The target was 2-iminobutanoate/2-iminopropanoate deaminase from Actinomycetes.

Target sequence: MTISTYFPNSRRPTGAFSPAVRAGAMVFTSGHVGTDPETGQVAGDDIAAQTRATMESIGRTLEAAGAGFADVVSMTVYLTHGEDLRGMDAVYREFFDGTFPARSTVTVAGLARPDFRVEIDAIAIA

Starting nanobody, numbered sequentially along the chain: EVQLVESGGGLVQPGGSLRLSCTASGMDYDIIAMGWYRQAPGNQRELAATINYEGRTKYADSVKGRFTISRDKNTVYLQMNSLKPEDTAVYYCHLAGGPDSYPPDEYWGQGTQVTVSS

None of these binders was made or assayed, and all structures and binding effects are computed predictions.

The Y53->E replacement in the binder's CDR2 was predicted to be roughly neutral for binding. The tyrosine had rested against target N9, but the glutamate could not be placed reliably, so the contacts offered no explanation. The starting design remained the running best.

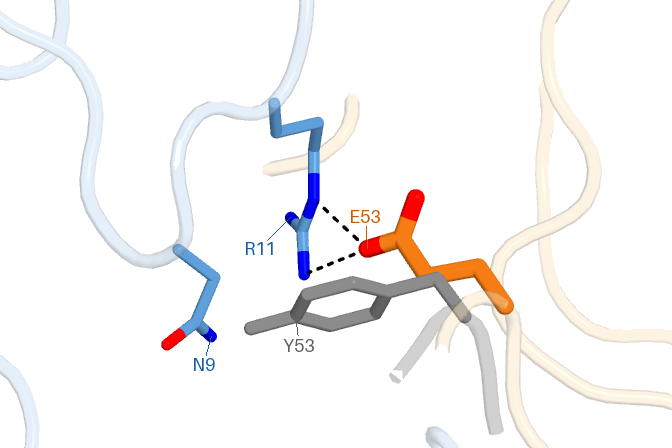
Y53->E near target N9 and R11, with the old side chain in gray, the new one in orange and target residues in blue. Here and below, any dashes link polar atoms that lie close in one sampled model; a bond that most other predictions lack is treated as absent in the text.

In mutant T50->S/H94->K, predicted target binding was diminished. Binder T50, in CDR2, had hydrogen-bonded to the backbone of target E38 and lain against T39, while binder H94, at the base of CDR3, had only grazed target T39 and Q41. The mutant had no dependable pose. Serine keeps the hydroxyl but lacks threonine's methyl group, and lysine adds a flexible positive charge; either might have been responsible. Both were discarded.

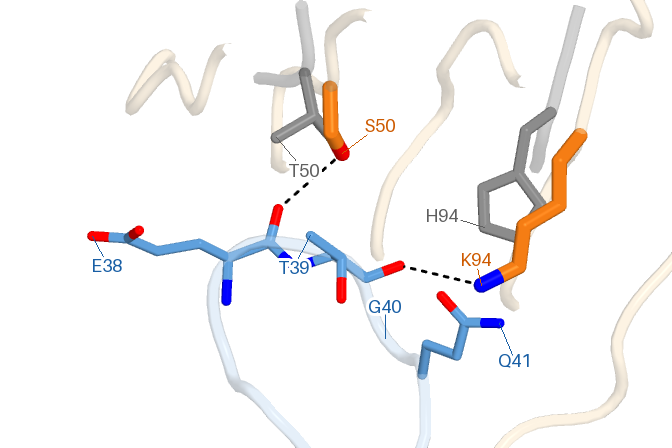
T50->S/H94->K beside target E38, T39, G40 and Q41.

For the S101->N/P103->Y mutant in CDR3, binding was predicted to improve. Binder S101 had scarcely reached target F17, whereas the longer asparagine met target P19 and H32 and hydrogen-bonded to S30. At binder position 103, tyrosine kept the proline's contacts with target V33, R113 and F116, added A112, and formed a hydrogen bond to E119. An aromatic ring tipped with a hydroxyl plausibly suited this mixture of nonpolar surface and carboxylate. The gain could not be divided between the replacements, and the pair became the running best.

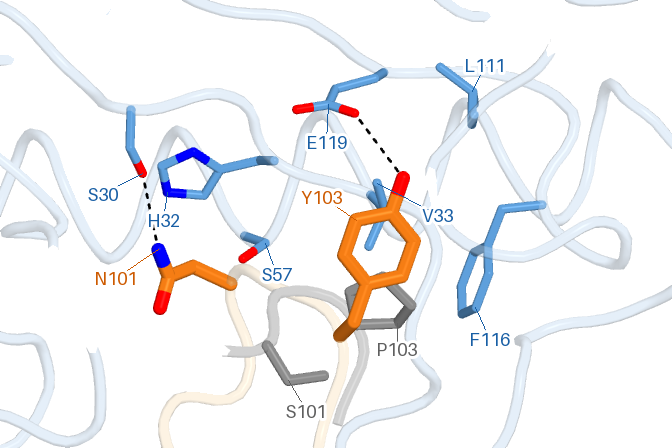
S101->N/P103->Y among target S30, H32, V33, S57, L111, F116 and E119.

The N52->Y/P99->V combination was computed to be strongly destabilizing for binding. Binder N52, in CDR2, had hydrogen-bonded to the backbone of target P37 and leaned on E38, and binder P99, in CDR3, had contacted target T14. No reliable complex emerged for the mutant. A bulky ring might not reproduce a short amide's backbone bond, but valine also removed proline's restraint on the loop, so the cause stayed open. Neither was kept.

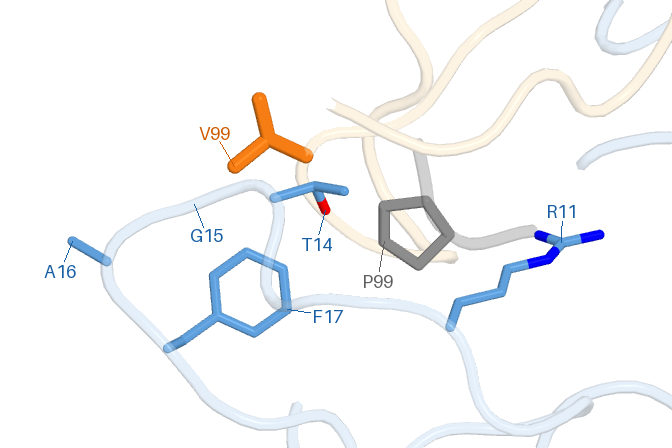
P99->V, laid onto the earlier design's pose, near target R11, T14, G15, A16 and F17.

Mutant R56->Y showed greatly diminished binding in the prediction and was set aside. In the running best, this CDR2 arginine formed a salt bridge with target E38. The tyrosine's position was uncertain, but an uncharged ring cannot supply that ion pair, which suggested that the acidic target loop favored a positive partner here.

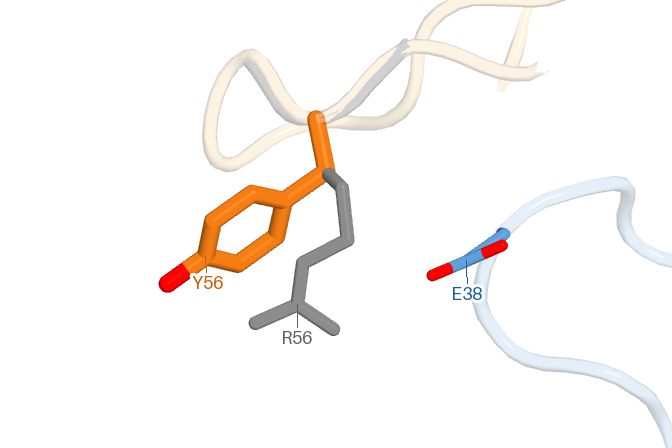
R56->Y, laid onto the earlier design's pose, beside target E38.

With Y53->L, predicted binding deteriorated, and the tyrosine was retained. By this stage binder Y53 hydrogen-bonded to target N9 and lay against both N9 and R11. The leucine mutant could not be posed with confidence. Since glutamate had been tolerated, albeit in the starting design, the position may have needed polarity more than an aromatic ring, and leucine offers no hydrogen-bonding group.

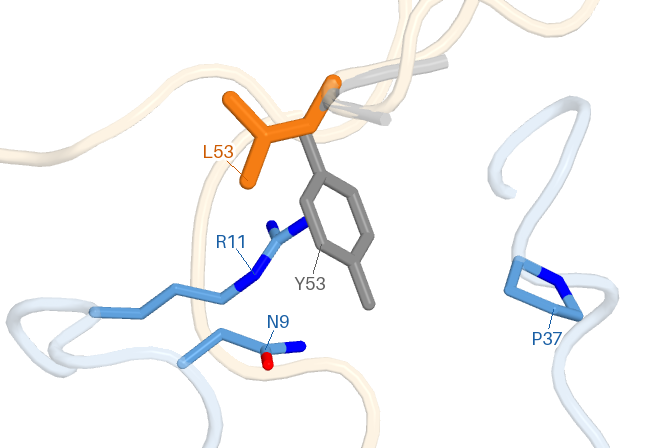
Y53->L near target N9, R11 and P37.

The I31->D/P104->E mutant was predicted to be severely destabilized in its binding and was not carried forward. Binder I31, in CDR1, had made only glancing contact with target R11, and binder P104, in CDR3, had sat against target T35. The mutant's placement was unreliable. Two nonpolar residues had become acids, which are costly to shield from water, and a ring that stiffened CDR3 was gone, but the individual effects could not be separated.

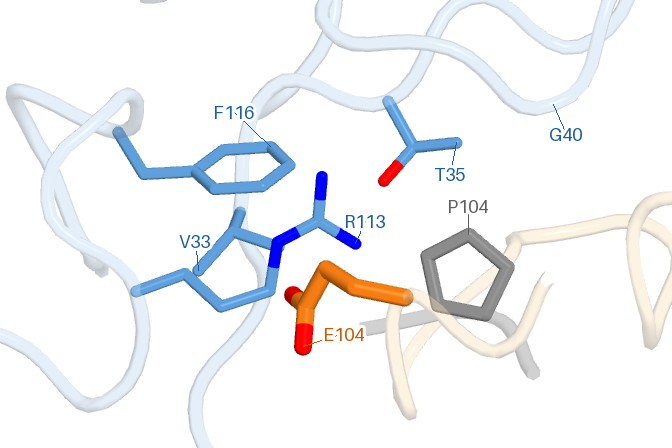
P104->E, laid onto the earlier design's pose, near target V33, T35, G40, R113 and F116.

In mutant P99->Y, modelled target binding was enhanced. Where the binder's proline had reached only target T14, tyrosine spread across F7, S10, P13 and T14 and hydrogen-bonded to the T14 backbone. The target's N-terminal loop apparently had room for a broad ring that could also make a polar contact. Elsewhere, binder I32 gained contact with target G40 and binder P104 with target F116, while binder E106 lost its hydrogen bond to target Q41. This mutant became the running best.

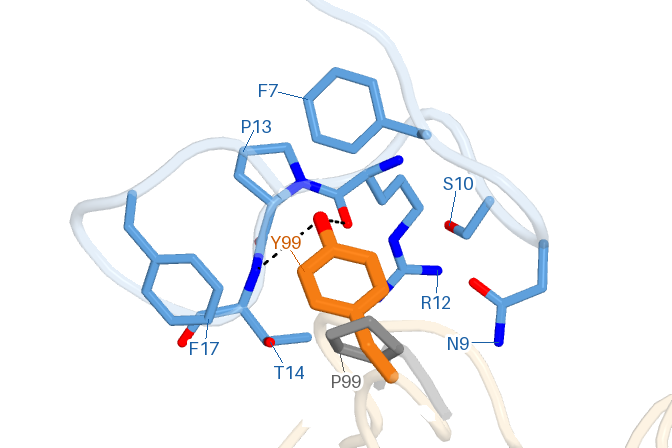
P99->Y against target F7, N9, S10, R12, P13, T14 and F17.

For G97->L in CDR3, binding was also predicted to improve, and the replacement joined the running best. Neither glycine nor leucine made steady contact with the target, so direct contacts did not explain the gain. Leucine might have restricted the loop's motion or supported it from within the binder.

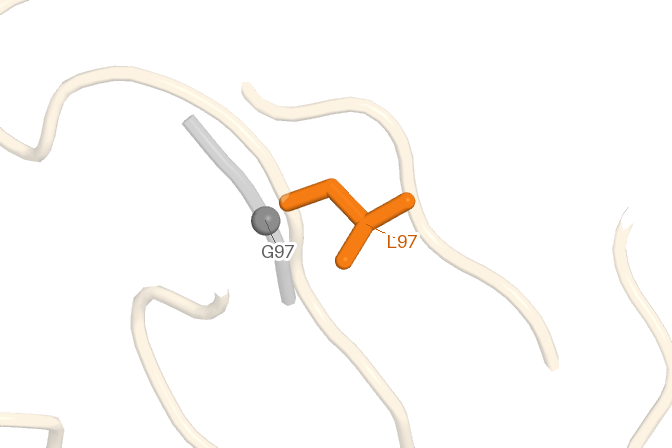
G97->L, with no target residue close enough to be drawn.

The A33->I replacement in CDR1 was computed to be strongly destabilizing for binding. The alanine had fitted against target T39. Isoleucine touched both T39 and E38, and binder K58 gained a contact with target E38. However, binder N52 lost its hydrogen bond to the target P37 backbone and its contact with E38, and binder I32 parted from target G40. The branched side chain probably acted as a wedge in a close-fitting region, disturbing more than it added. Alanine stayed.

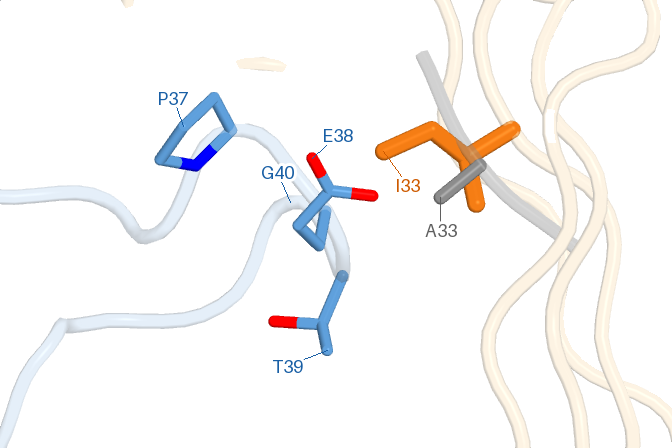
A33->I beside target P37, E38, T39 and G40.

Mutant Y99->G had diminished predicted binding and was dropped. In the running best, binder Y99 covered target F7, P13, T14, F17 and P19 and hydrogen-bonded to the backbone at T14 and F17. Glycine merely brushed target R12 and T14. Binder E106 regained its bond to target Q41, but binder D100 left target P37, and binder N101 lost its hydrogen bonds to target H32 and V33. The tyrosine thus seemed both to cover target surface and to position its neighbors, consistent with its earlier advantage over proline.

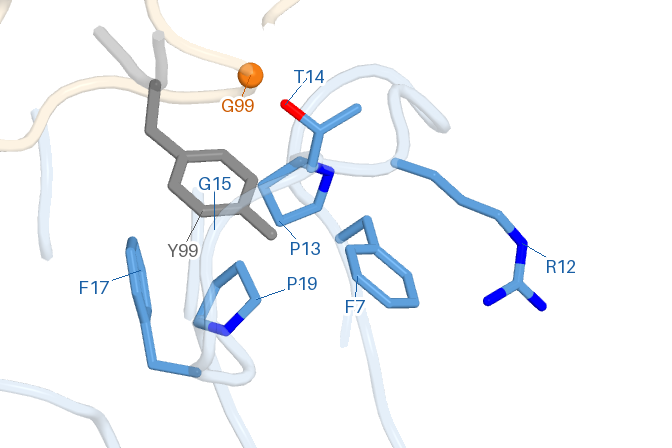
Y99->G near target F7, R12, P13, T14, G15, F17 and P19.

For the N101->R mutant, computed binding deteriorated sharply, so asparagine was kept. Binder N101 had nestled against target H32 and hydrogen-bonded to it, while its backbone paired with that of target V33. No trustworthy pose was obtained with arginine. A long, charged side chain was probably difficult to accommodate where a compact, neutral amide had fitted.

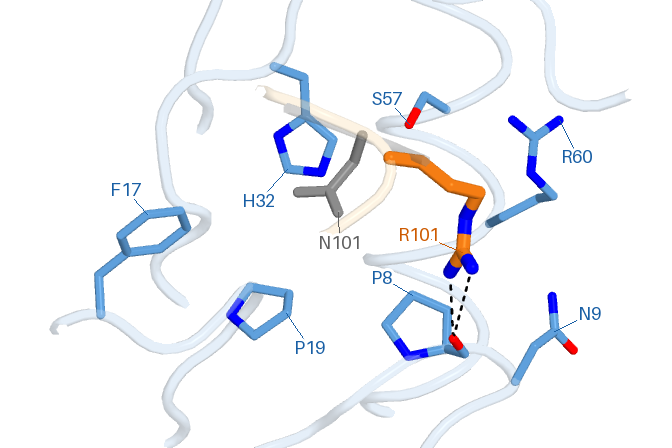
N101->R among target P8, N9, F17, P19, H32, S57 and R60.

The Y103->N replacement was predicted to be highly destabilizing for binding and was rejected. Binder Y103 had contacted target V33, L111, A112, R113, F116 and E119, with a hydrogen bond to E119. Asparagine only skimmed V33, A112 and R113. Binder I32 and P104 also lost their contacts with target G40 and F116, respectively, and framework Y37 lost its hydrogen bond to target Q41. Polarity alone appeared insufficient, since asparagine, like the original proline, lacked the reach to span the nonpolar patch and meet the carboxylate.

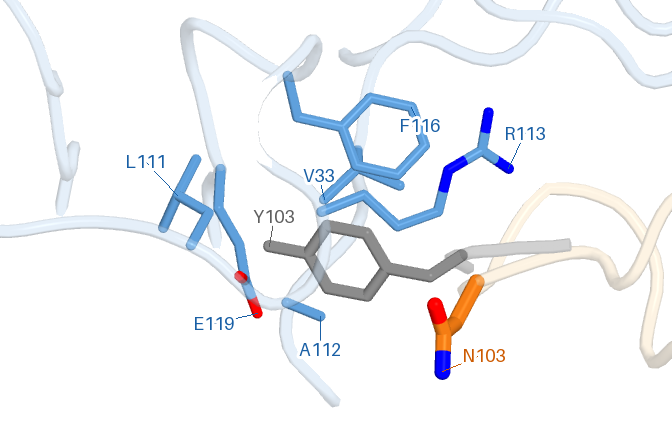
Y103->N among target V33, L111, A112, R113, F116 and E119.

In mutant P104->G, predicted target binding was greatly diminished, and proline was retained. Glycine preserved the backbone hydrogen bond to target R113 but gave up the ring's contacts with T35, G40 and F116. Binder D100 and E106 gained hydrogen bonds to target S57 and Q41, respectively. Against this, binder D100 lost contact with target P37, binder Y102 its backbone bond to target T35, and binder Y103 its contact with target L111. Proline likely supplied both a nonpolar surface and a fixed loop shape, a reading compatible with the earlier double mutant carrying glutamate here.

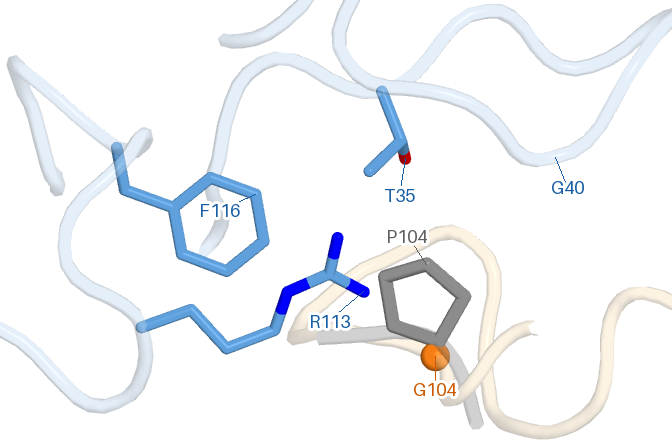
P104->G near target T35, G40, R113 and F116.

With Y29->G/T50->D, binding was expected to deteriorate greatly. Binder Y29, in CDR1, had rested on target T14, and binder T50 had engaged the target E38 backbone and T39. The mutant could not be positioned reliably. Glycine removed an aromatic contact, and aspartate introduced a negative charge beside an acidic target loop. Both mutants that altered T50 had fared poorly, but neither isolated it. The running best was unchanged.

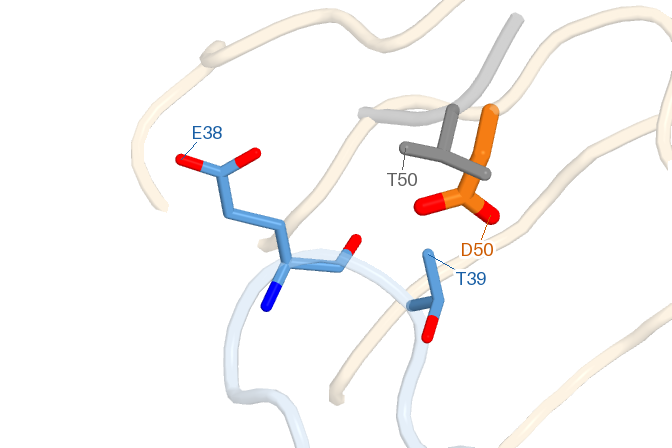
T50->D beside target E38 and T39.

The best design overall carried G97->L/P99->Y/S101->N/P103->Y, all in CDR3. It was predicted to bind far better than the starting nanobody, with moderate confidence in the modelled interface.

Final sequence: EVQLVESGGGLVQPGGSLRLSCTASGMDYDIIAMGWYRQAPGNQRELAATINYEGRTKYADSVKGRFTISRDKNTVYLQMNSLKPEDTAVYYCHLALGYDNYYPDEYWGQGTQVTVSS

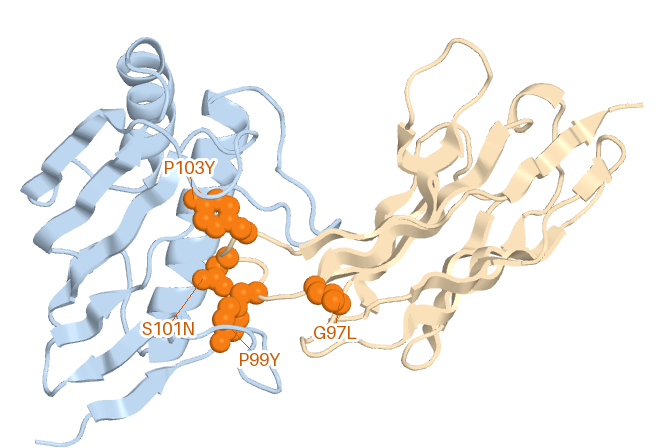
The whole final complex, with the target in pale blue, the binder in pale orange and side chains that differ from the start as orange spheres.

For this target, the predictions favored a CDR3 anchored by two tyrosines. Binder Y99 covered the target's N-terminal loop around P13, T14 and F17, while binder Y103 spanned the target patch of V33, L111 and F116 and bonded to E119. They also favored a compact amide at binder position 101 against target H32, a rigid proline at binder position 104, and leucine over glycine at binder position 97, although the leucine made no steady target contact.

Along the target loop from D36 to Q41, the preferred binder residues were a small alanine at 33 and a positively charged arginine at 56. Binder T50 and N52 bonded to that loop's backbone, and binder K58 and E106 formed salt bridges with target D36 and R113, respectively, though none of these four was tested alone. Binder position 53, facing target N9, seemed to prefer a polar group. The predictions argued against added bulk at binder position 33, arginine at 101, leucine at 53, loss of the charge at 56, and smaller side chains at 99, 103 or 104.